Student: The target is a DUF6205 family protein from Micromonospora, or perhaps one domain of it: MGYDTRVTGAILISPPIPYAVLAGSRFLGWPYRRFVDKDCVLRVVEQVPEGGDGSLVRRVADAIVPAVQGPYSAHRLVDDVQDVLRIYGAERTFTGRLTCLGEEAGDIWRLEIHEGQAVRVEPRLVWPDGTEGLTP

The starting minibinder is: DKKKYKKAIKKILKELKKWLKDNGGKASDLELEEDDDGESIRFVLNEDIPDIVDKVQKRVKKLIKEVQ

Folding the sequences together gives this model.
Amino acid sequence: MGYDTRVTGAILISPPIPYAVLAGSRFLGWPYRRFVDKDCVLRVVEQVPEGGDGSLVRRVADAIVPAVQGPYSAHRLVDDVQDVLRIYGAERTFTGRLTCLGEEAGDIWRLEIHEGQAVRVEPRLVWPDGTEGLTP
Amino acid sequence: DKKKYKKAIKKILKELKKWLKDNGGKASDLELEEDDDGESIRFVLNEDIPDIVDKVQKRVKKLIKEVQ
Repeated sequence: MGYDTRVTGAILISPPIPYAVLAGSRFLGWPYRRFVDKDCVLRVVEQVPEGGDGSLVRRVADAIVPAVQGPYSAHRLVDDVQDVLRIYGAERTFTGRLTCLGEEAGDIWRLEIHEGQAVRVEPRLVWPDGTEGLTP
Repeated sequence: DKKKYKKAIKKILKELKKWLKDNGGKASDLELEEDDDGESIRFVLNEDIPDIVDKVQKRVKKLIKEVQ
């Protein structure tokens, strides 16, 4: 049994990516792709156009989300999100973050987007007297 | 008469796909989607082409009225 991480949150994509751009993408999840071999997927939704009656919808990806609901290895998560930004990021804004909780105590980190780059950020533990960490 | 309705809707889909090609889209840009129970059908647009959304929506409304 490998080391597992629970990943939560979403990185929102604005404007959303039309599905035609995504056809055949390895970042699609079920039901658009049977098997997922990435640590993140694009969340695909259907939106009623403004003024529409629901007989026509638009299919778009509006977020980057964890590939698995629940624990998984997630060891390529930063790289896979970076690939999404590289492939689909032109003329788009990405907001939000993914929060990652590993098996070991204190293994808490975020995946944030800084200047179009996926980065791992770790919290600092600070006591009320200003001291850091678990140092005796 | 469900069979007759579905046949008409598929014909409408073919007409709309041809119309999309003539108006700057692709046949793959428009699909039909049924719910799990098969009780509702809606058109799904996979591409954001200027003006095409309004044209498709108007065409869909007209064709649905003709099928009743």

Tutor: All structures and outcomes here are computed, so statements about binding reflect predicted interface quality, untested by experiment.

Student: What do E33->N in the binder's first strand and Q57->T in its second helix do?

Tutor: The variant ranks worse than the start. Binder E33 forms a salt bridge with target R59 but sits near the like charge of target E46. Asparagine hydrogen bonds to E46 and gives up the bridge. At binder position 57, glutamine grazes target P49, G51, G52 and L56, while the shorter threonine reaches only L56. Either mutation could be responsible.

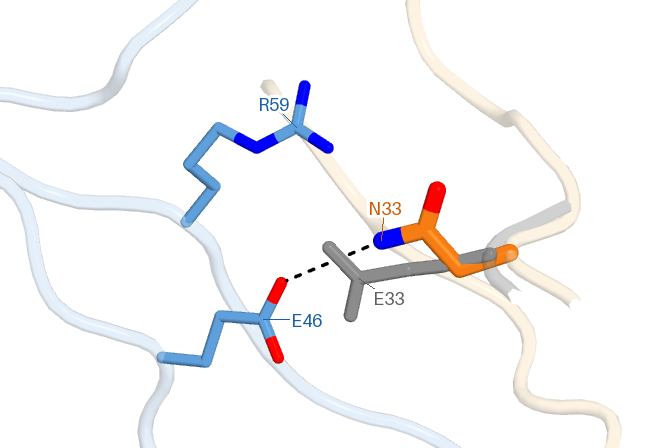
E33->N near target E46 and R59, with the old side chain gray, the new one orange and target residues blue. Throughout, dashed lines are the polar contacts of just the one model drawn; the text follows the consensus of the predictions, so the two can differ.

Student: What about F43->M and L45->F, both in the second strand?

Tutor: The predicted effect is strongly negative. In the start, these residues pair with a target strand through backbone hydrogen bonds, F43 to S55 and V57, and L45 to V57 and R59. F43 also rests against target L56. The variant has no reliable placement, so I can only infer that the side chains help hold this pairing in position.

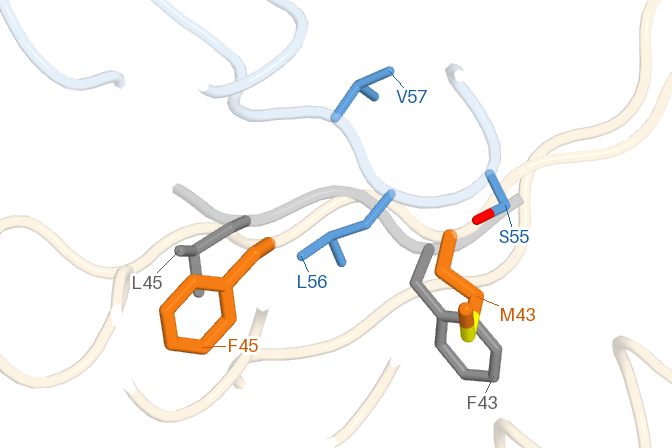
L45->F and F43->M beside target S55, L56 and V57.

Student: And Q57->N with I64->V, in the second helix?

Tutor: That is a predicted gain, and both mutations enter the running best. Where glutamine only brushes the target, asparagine hydrogen bonds to the backbone of G51 in a target loop. Its shorter amide may suit that glycine-rich stretch. Binder position 64 has no lasting contact before or after, though an effect through the fold remains possible.

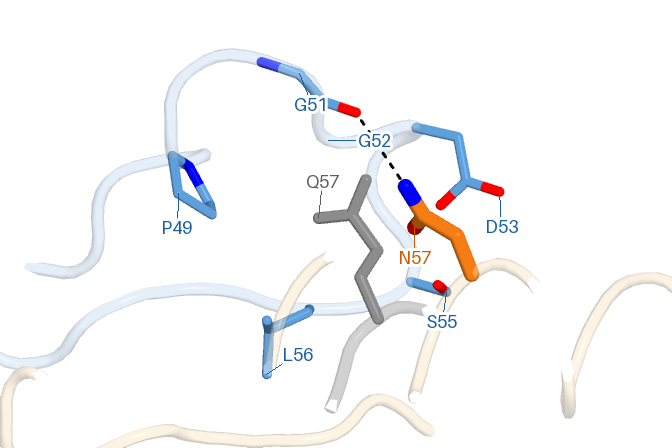
Q57->N beside target P49, G51, G52 and L56.

Student: How do E33->K and F43->D fare?

Tutor: They rank far worse than the running best, and the binder's position becomes uncertain. Lysine could complement target E46, but it would face target R59 with a like charge. Aspartate puts a charge where a ring lay against target L56, probably a poor match for that nonpolar surface.

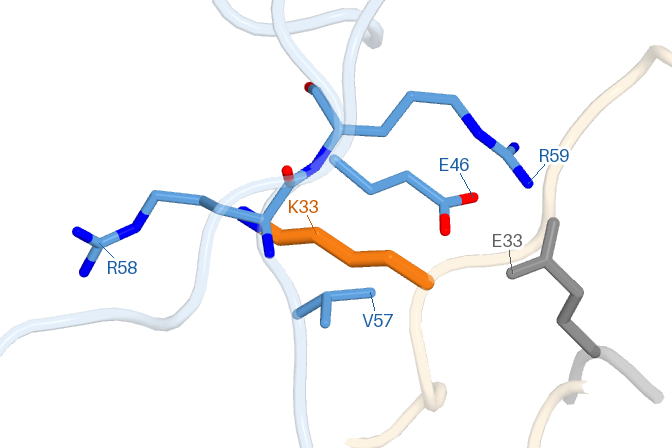
E33->K laid onto the earlier design's pose, near target E46 and R59.

Student: What happens with L45->Y and, in the loop just after it, N46->L?

Tutor: The pair is predicted to be very harmful. Tyrosine keeps the strand's backbone bonds but loses leucine's packing against target R58. Binder L46 lies against target Y19 and R59 and keeps the backbone bond to A20, but lacks asparagine's bonds to Y19 and R59. Binder E31 also loses its bridge to target R59, and binder R42 its contact with target S55. The blame cannot be divided from this variant alone.

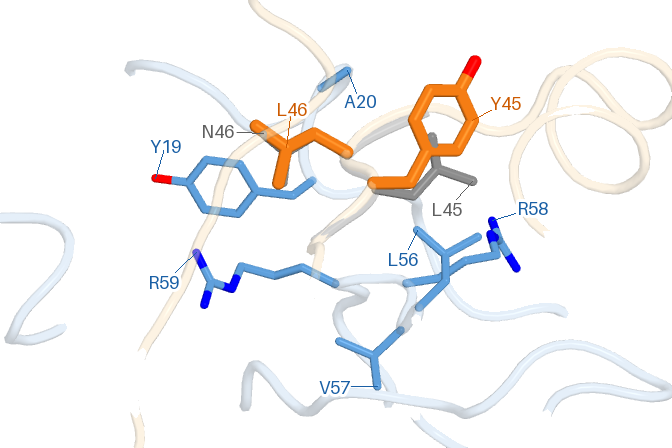
N46->L and L45->Y among target Y19, A20, R58 and R59.

Student: Take N46->D and D48->E, in the same loop.

Tutor: The result is a large predicted loss. D46 gains a salt bridge with target R59, and E48 preserves the one with target R58. However, binder E31 and E33 both lose their bridges to R59. Perhaps the new acid displaces the arginine's existing partners.

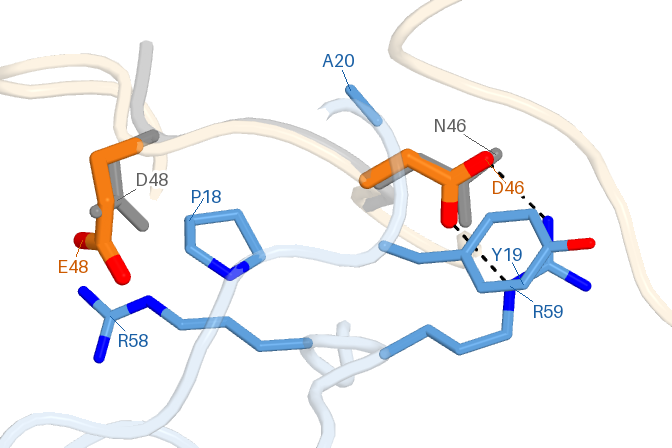
N46->D and D48->E near target Y19, A20, R58 and R59.

Student: What of F43->I with D48->F?

Tutor: This variant is far inferior by the score. Isoleucine retains the backbone pairing and the contact with target L56. Binder F48 leans on target P18, R58 and V60, but cannot form aspartate's salt bridge with R58. Losing that charge, or the ring at 43, may outweigh the added packing.

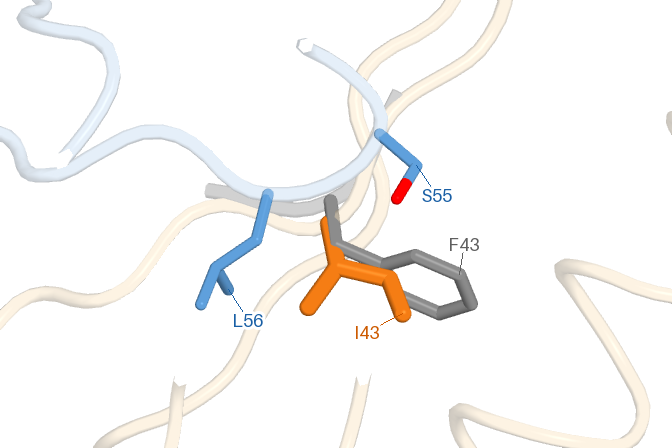
F43->I beside target S55 and L56.

Student: And F43->L with D48->N?

Tutor: It ranks much worse. Leucine likewise keeps the contacts of F43, while the neutral N48 only skims target P18 and R58. Again the ring and the salt bridge go together, so their costs cannot be separated.

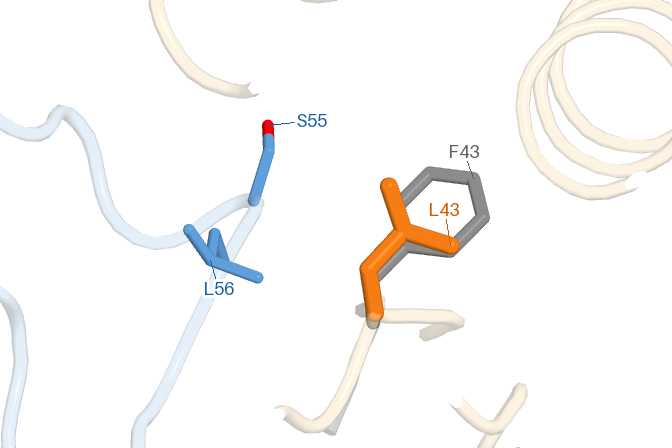
F43->L beside target S55 and L56.

Student: What follows from L30->M in the first strand, with N57->Y?

Tutor: The predicted effect is sharply negative, and no dependable binding arrangement emerges. Binder L30 has only a glancing contact with target L56, while binder N57 bonds to the backbone of target G51. A bulky tyrosine may not fit against that loop, though methionine could also contribute.

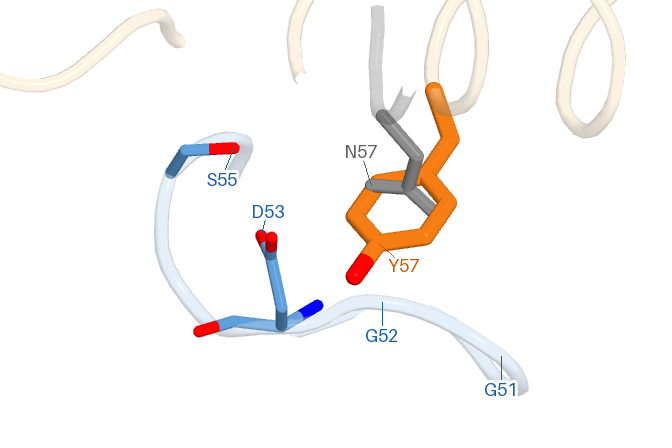
N57->Y laid onto the earlier design's pose, near target G51, G52, D53 and S55.

Student: How about L45->E and D48->N?

Tutor: They bring a large predicted loss, with the binder's placement unresolved. Both original residues meet target R58, L45 by packing and D48 by charge. Glutamate might seem a good partner for arginine, but position 45 may need a nonpolar side chain against the arginine's hydrocarbon stem.

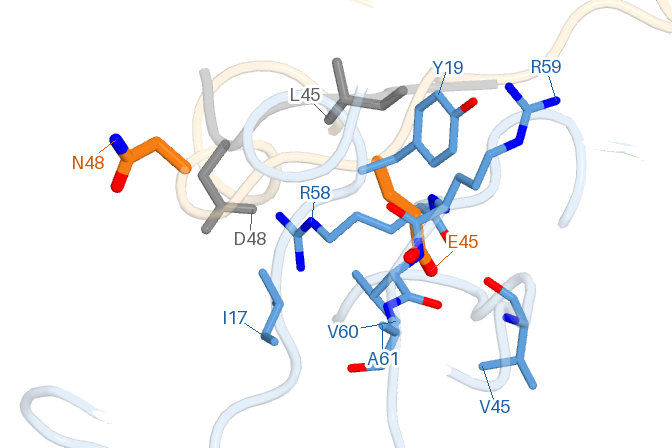
L45->E and D48->N laid onto the earlier design's pose, near target Y19, R58, R59 and V60.

Student: What do E31->K and R42->Q do, one in each strand?

Tutor: Together they are predicted to be very harmful. Binder E31 bridges to target R59, whereas lysine finds no stable partner. Binder R42 bridges to target E46 and lies across S55 and V57, whereas glutamine only bonds to the backbone of target G54. Binder N46 also loses its bond to R59. Removing two charge pairs at once plausibly explains the drop.

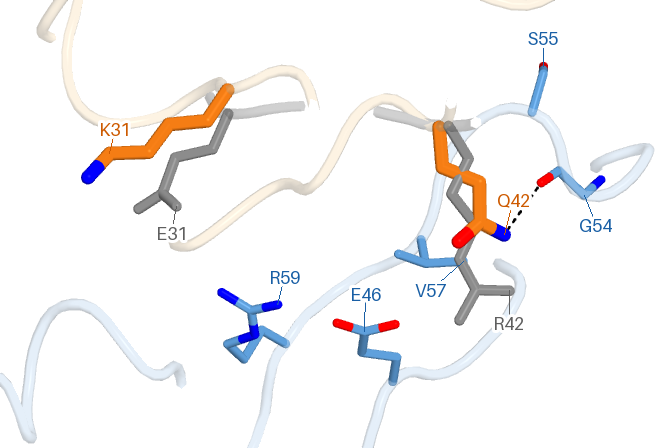
R42->Q and E31->K near target E46, G54, S55, V57 and R59.

Student: And L30->I with N46->F?

Tutor: They are predicted to be harmless, ranking about level, and are not carried forward. Isoleucine grazes target L56 just as leucine does. Binder F46 keeps the backbone bonds to target Y19 and A20 and packs against both, as well as R59. Asparagine's hydrogen bond to R59 and binder E31's bridge disappear, so neither seems essential.

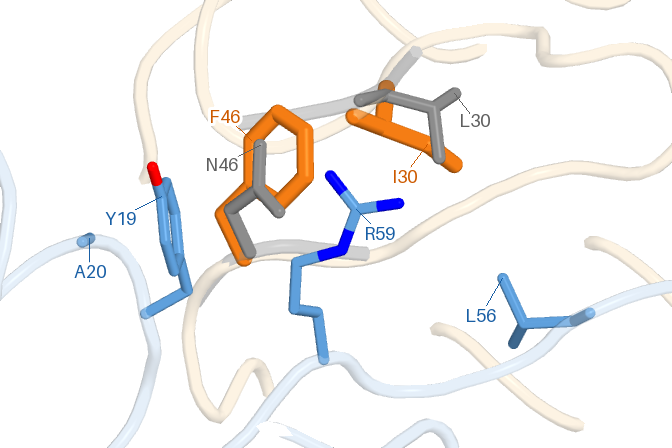
N46->F and L30->I near target Y19, A20, L56 and R59.

Student: How does F43->V with N46->I compare?

Tutor: It is greatly inferior by the score. Valine keeps the contacts of F43, but isoleucine loses the backbone bond to target Y19 and the contact with R59. Binder N57 and V60 gain packing on target L56, while binder R42 leaves S55 and nears the like charge of R59, and E31 loses its bridge. Side chains that branch next to the backbone may fit poorly here.

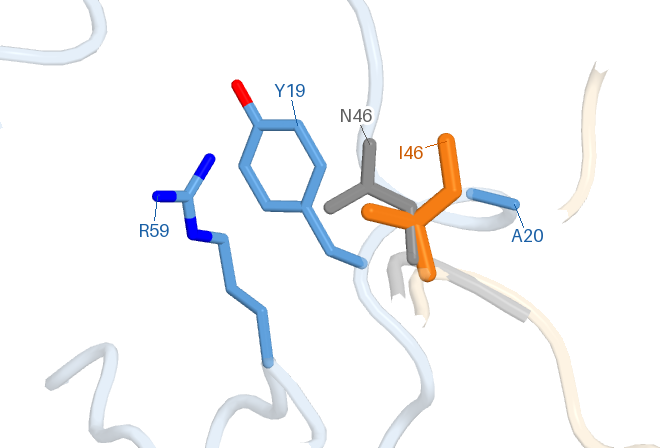
N46->I beside target Y19, A20 and R59.

Student: What about D29->W, in the loop before the first strand, with R42->V?

Tutor: The variant ranks far worse and has no trustworthy pose. Binder D29 merely brushes target A20, and tryptophan adds considerable bulk there. Valine cannot replace R42's salt bridge with target E46, which is a plausible cause but not an isolated one.

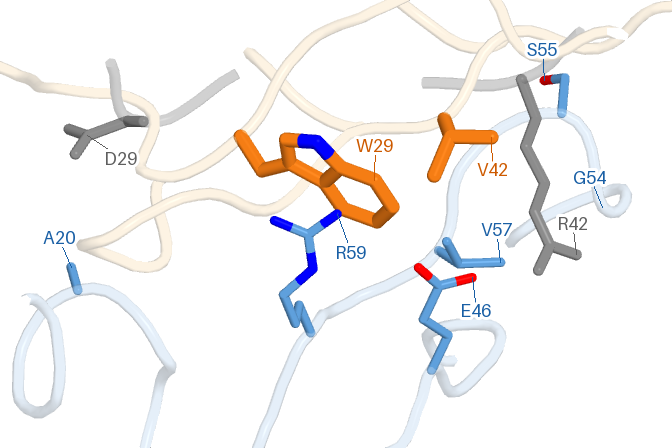
R42->V and D29->W laid onto the earlier design's pose, near target A20, E46, S55 and V57.

Student: Suppose L45->Y comes with D48->N.

Tutor: The predicted effect is negative, though milder than in the earlier variants with either mutation. Tyrosine again preserves the backbone pairing without packing on target R58, and asparagine offers R58 a hydrogen bond in place of a salt bridge. Both changes probably loosen the hold on that arginine.

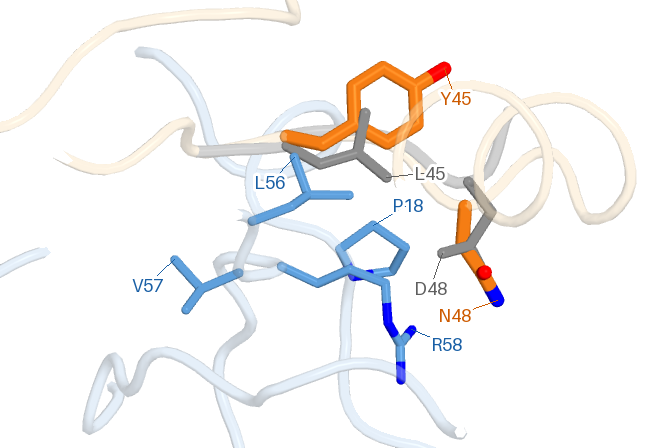
L45->Y and D48->N near target P18, L56, V57 and R58.

Student: What happens when N46->L comes with V56->L in the second helix?

Tutor: The pair is predicted to be helpful and joins the running best. Binder L46 keeps both backbone bonds, to target Y19 and A20, and packs against Y19 and R59. The larger binder L56 still meets target L56, and its helix gains contacts: V53 with target R58, N57 with target P49, and V60 with target L56. The E31 bridge and R42's contact with target S55 are lost. Broader nonpolar packing may compensate, and the earlier loss with N46->L evidently depends on its partner mutation.

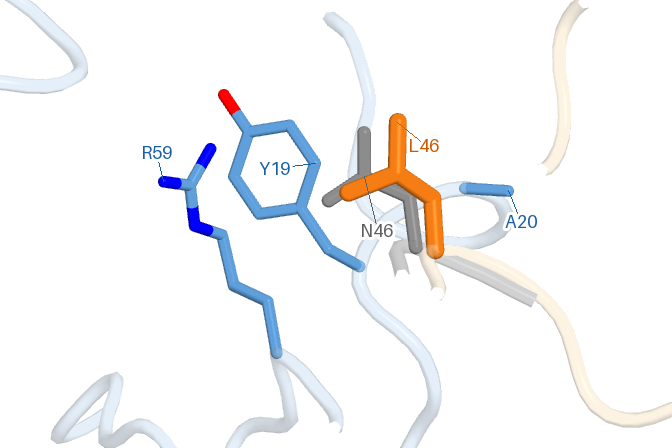
N46->L beside target Y19, A20 and R59.

Student: And D1->S at the binder's N-terminus, with V53->L in the second helix?

Tutor: This variant is superior by the score and becomes the running best. Position 1 makes no persistent contact either way. Valine packs against target P49 and R58, while leucine only lightly touches those two and target L56. Binder R42 also comes near the like charge of target R59. These contacts do not explain the gain.

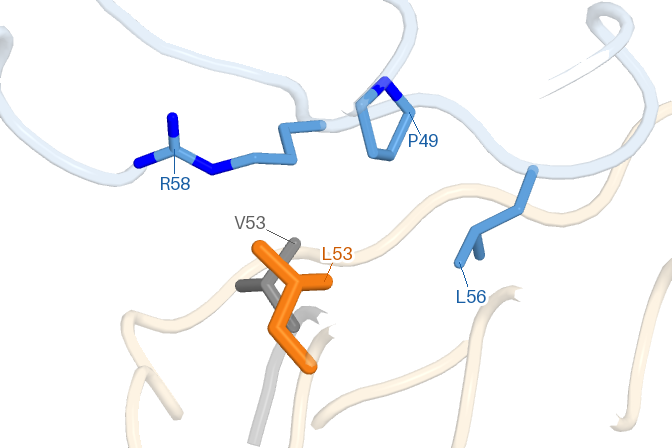
V53->L near target P49, L56 and R58.

Student: Which design is best overall?

Tutor: That one, carrying D1->S, N46->L, V53->L, V56->L, Q57->N and I64->V. It ranks far better than the start, with a confidently predicted interface. Its sequence is: SKKKYKKAIKKILKELKKWLKDNGGKASDLELEEDDDGESIRFVLLEDIPDILDKLNKRVKKLVKEVQ

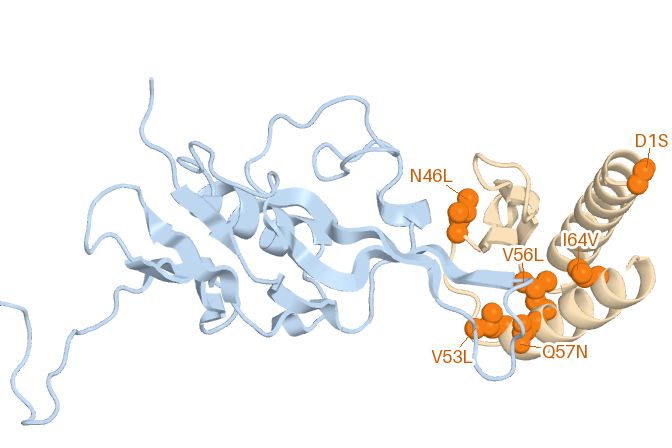
The final complex, with the target pale blue, the binder pale orange and side chains that differ from the start as orange spheres.

Student: So what does this target want from a binder?

Tutor: The predictions favor a strand that pairs with target S55, V57 and R59, using binder F43 and L45, with V44 packing between them. Around it they favor complementary charges: binder E33 for target R59, R42 for target E46, and D48 for target R58. Binder E31's bridge appears dispensable.

Binder position 46 bonds through its backbone to target Y19 and A20 and can accommodate leucine or phenylalanine. In the helix, nonpolar binder L56 and V60 cover target L56, while a small amide at 57 reaches the target loop's backbone. In the final design N57 bonds to target E50, and binder K61 to target G51.

The predictions argue against replacing F43, putting an aromatic or acid at 45, crowding 57, or removing the charges at 33, 42 and 48. Every mutation comes paired with another, so these preferences are inferences.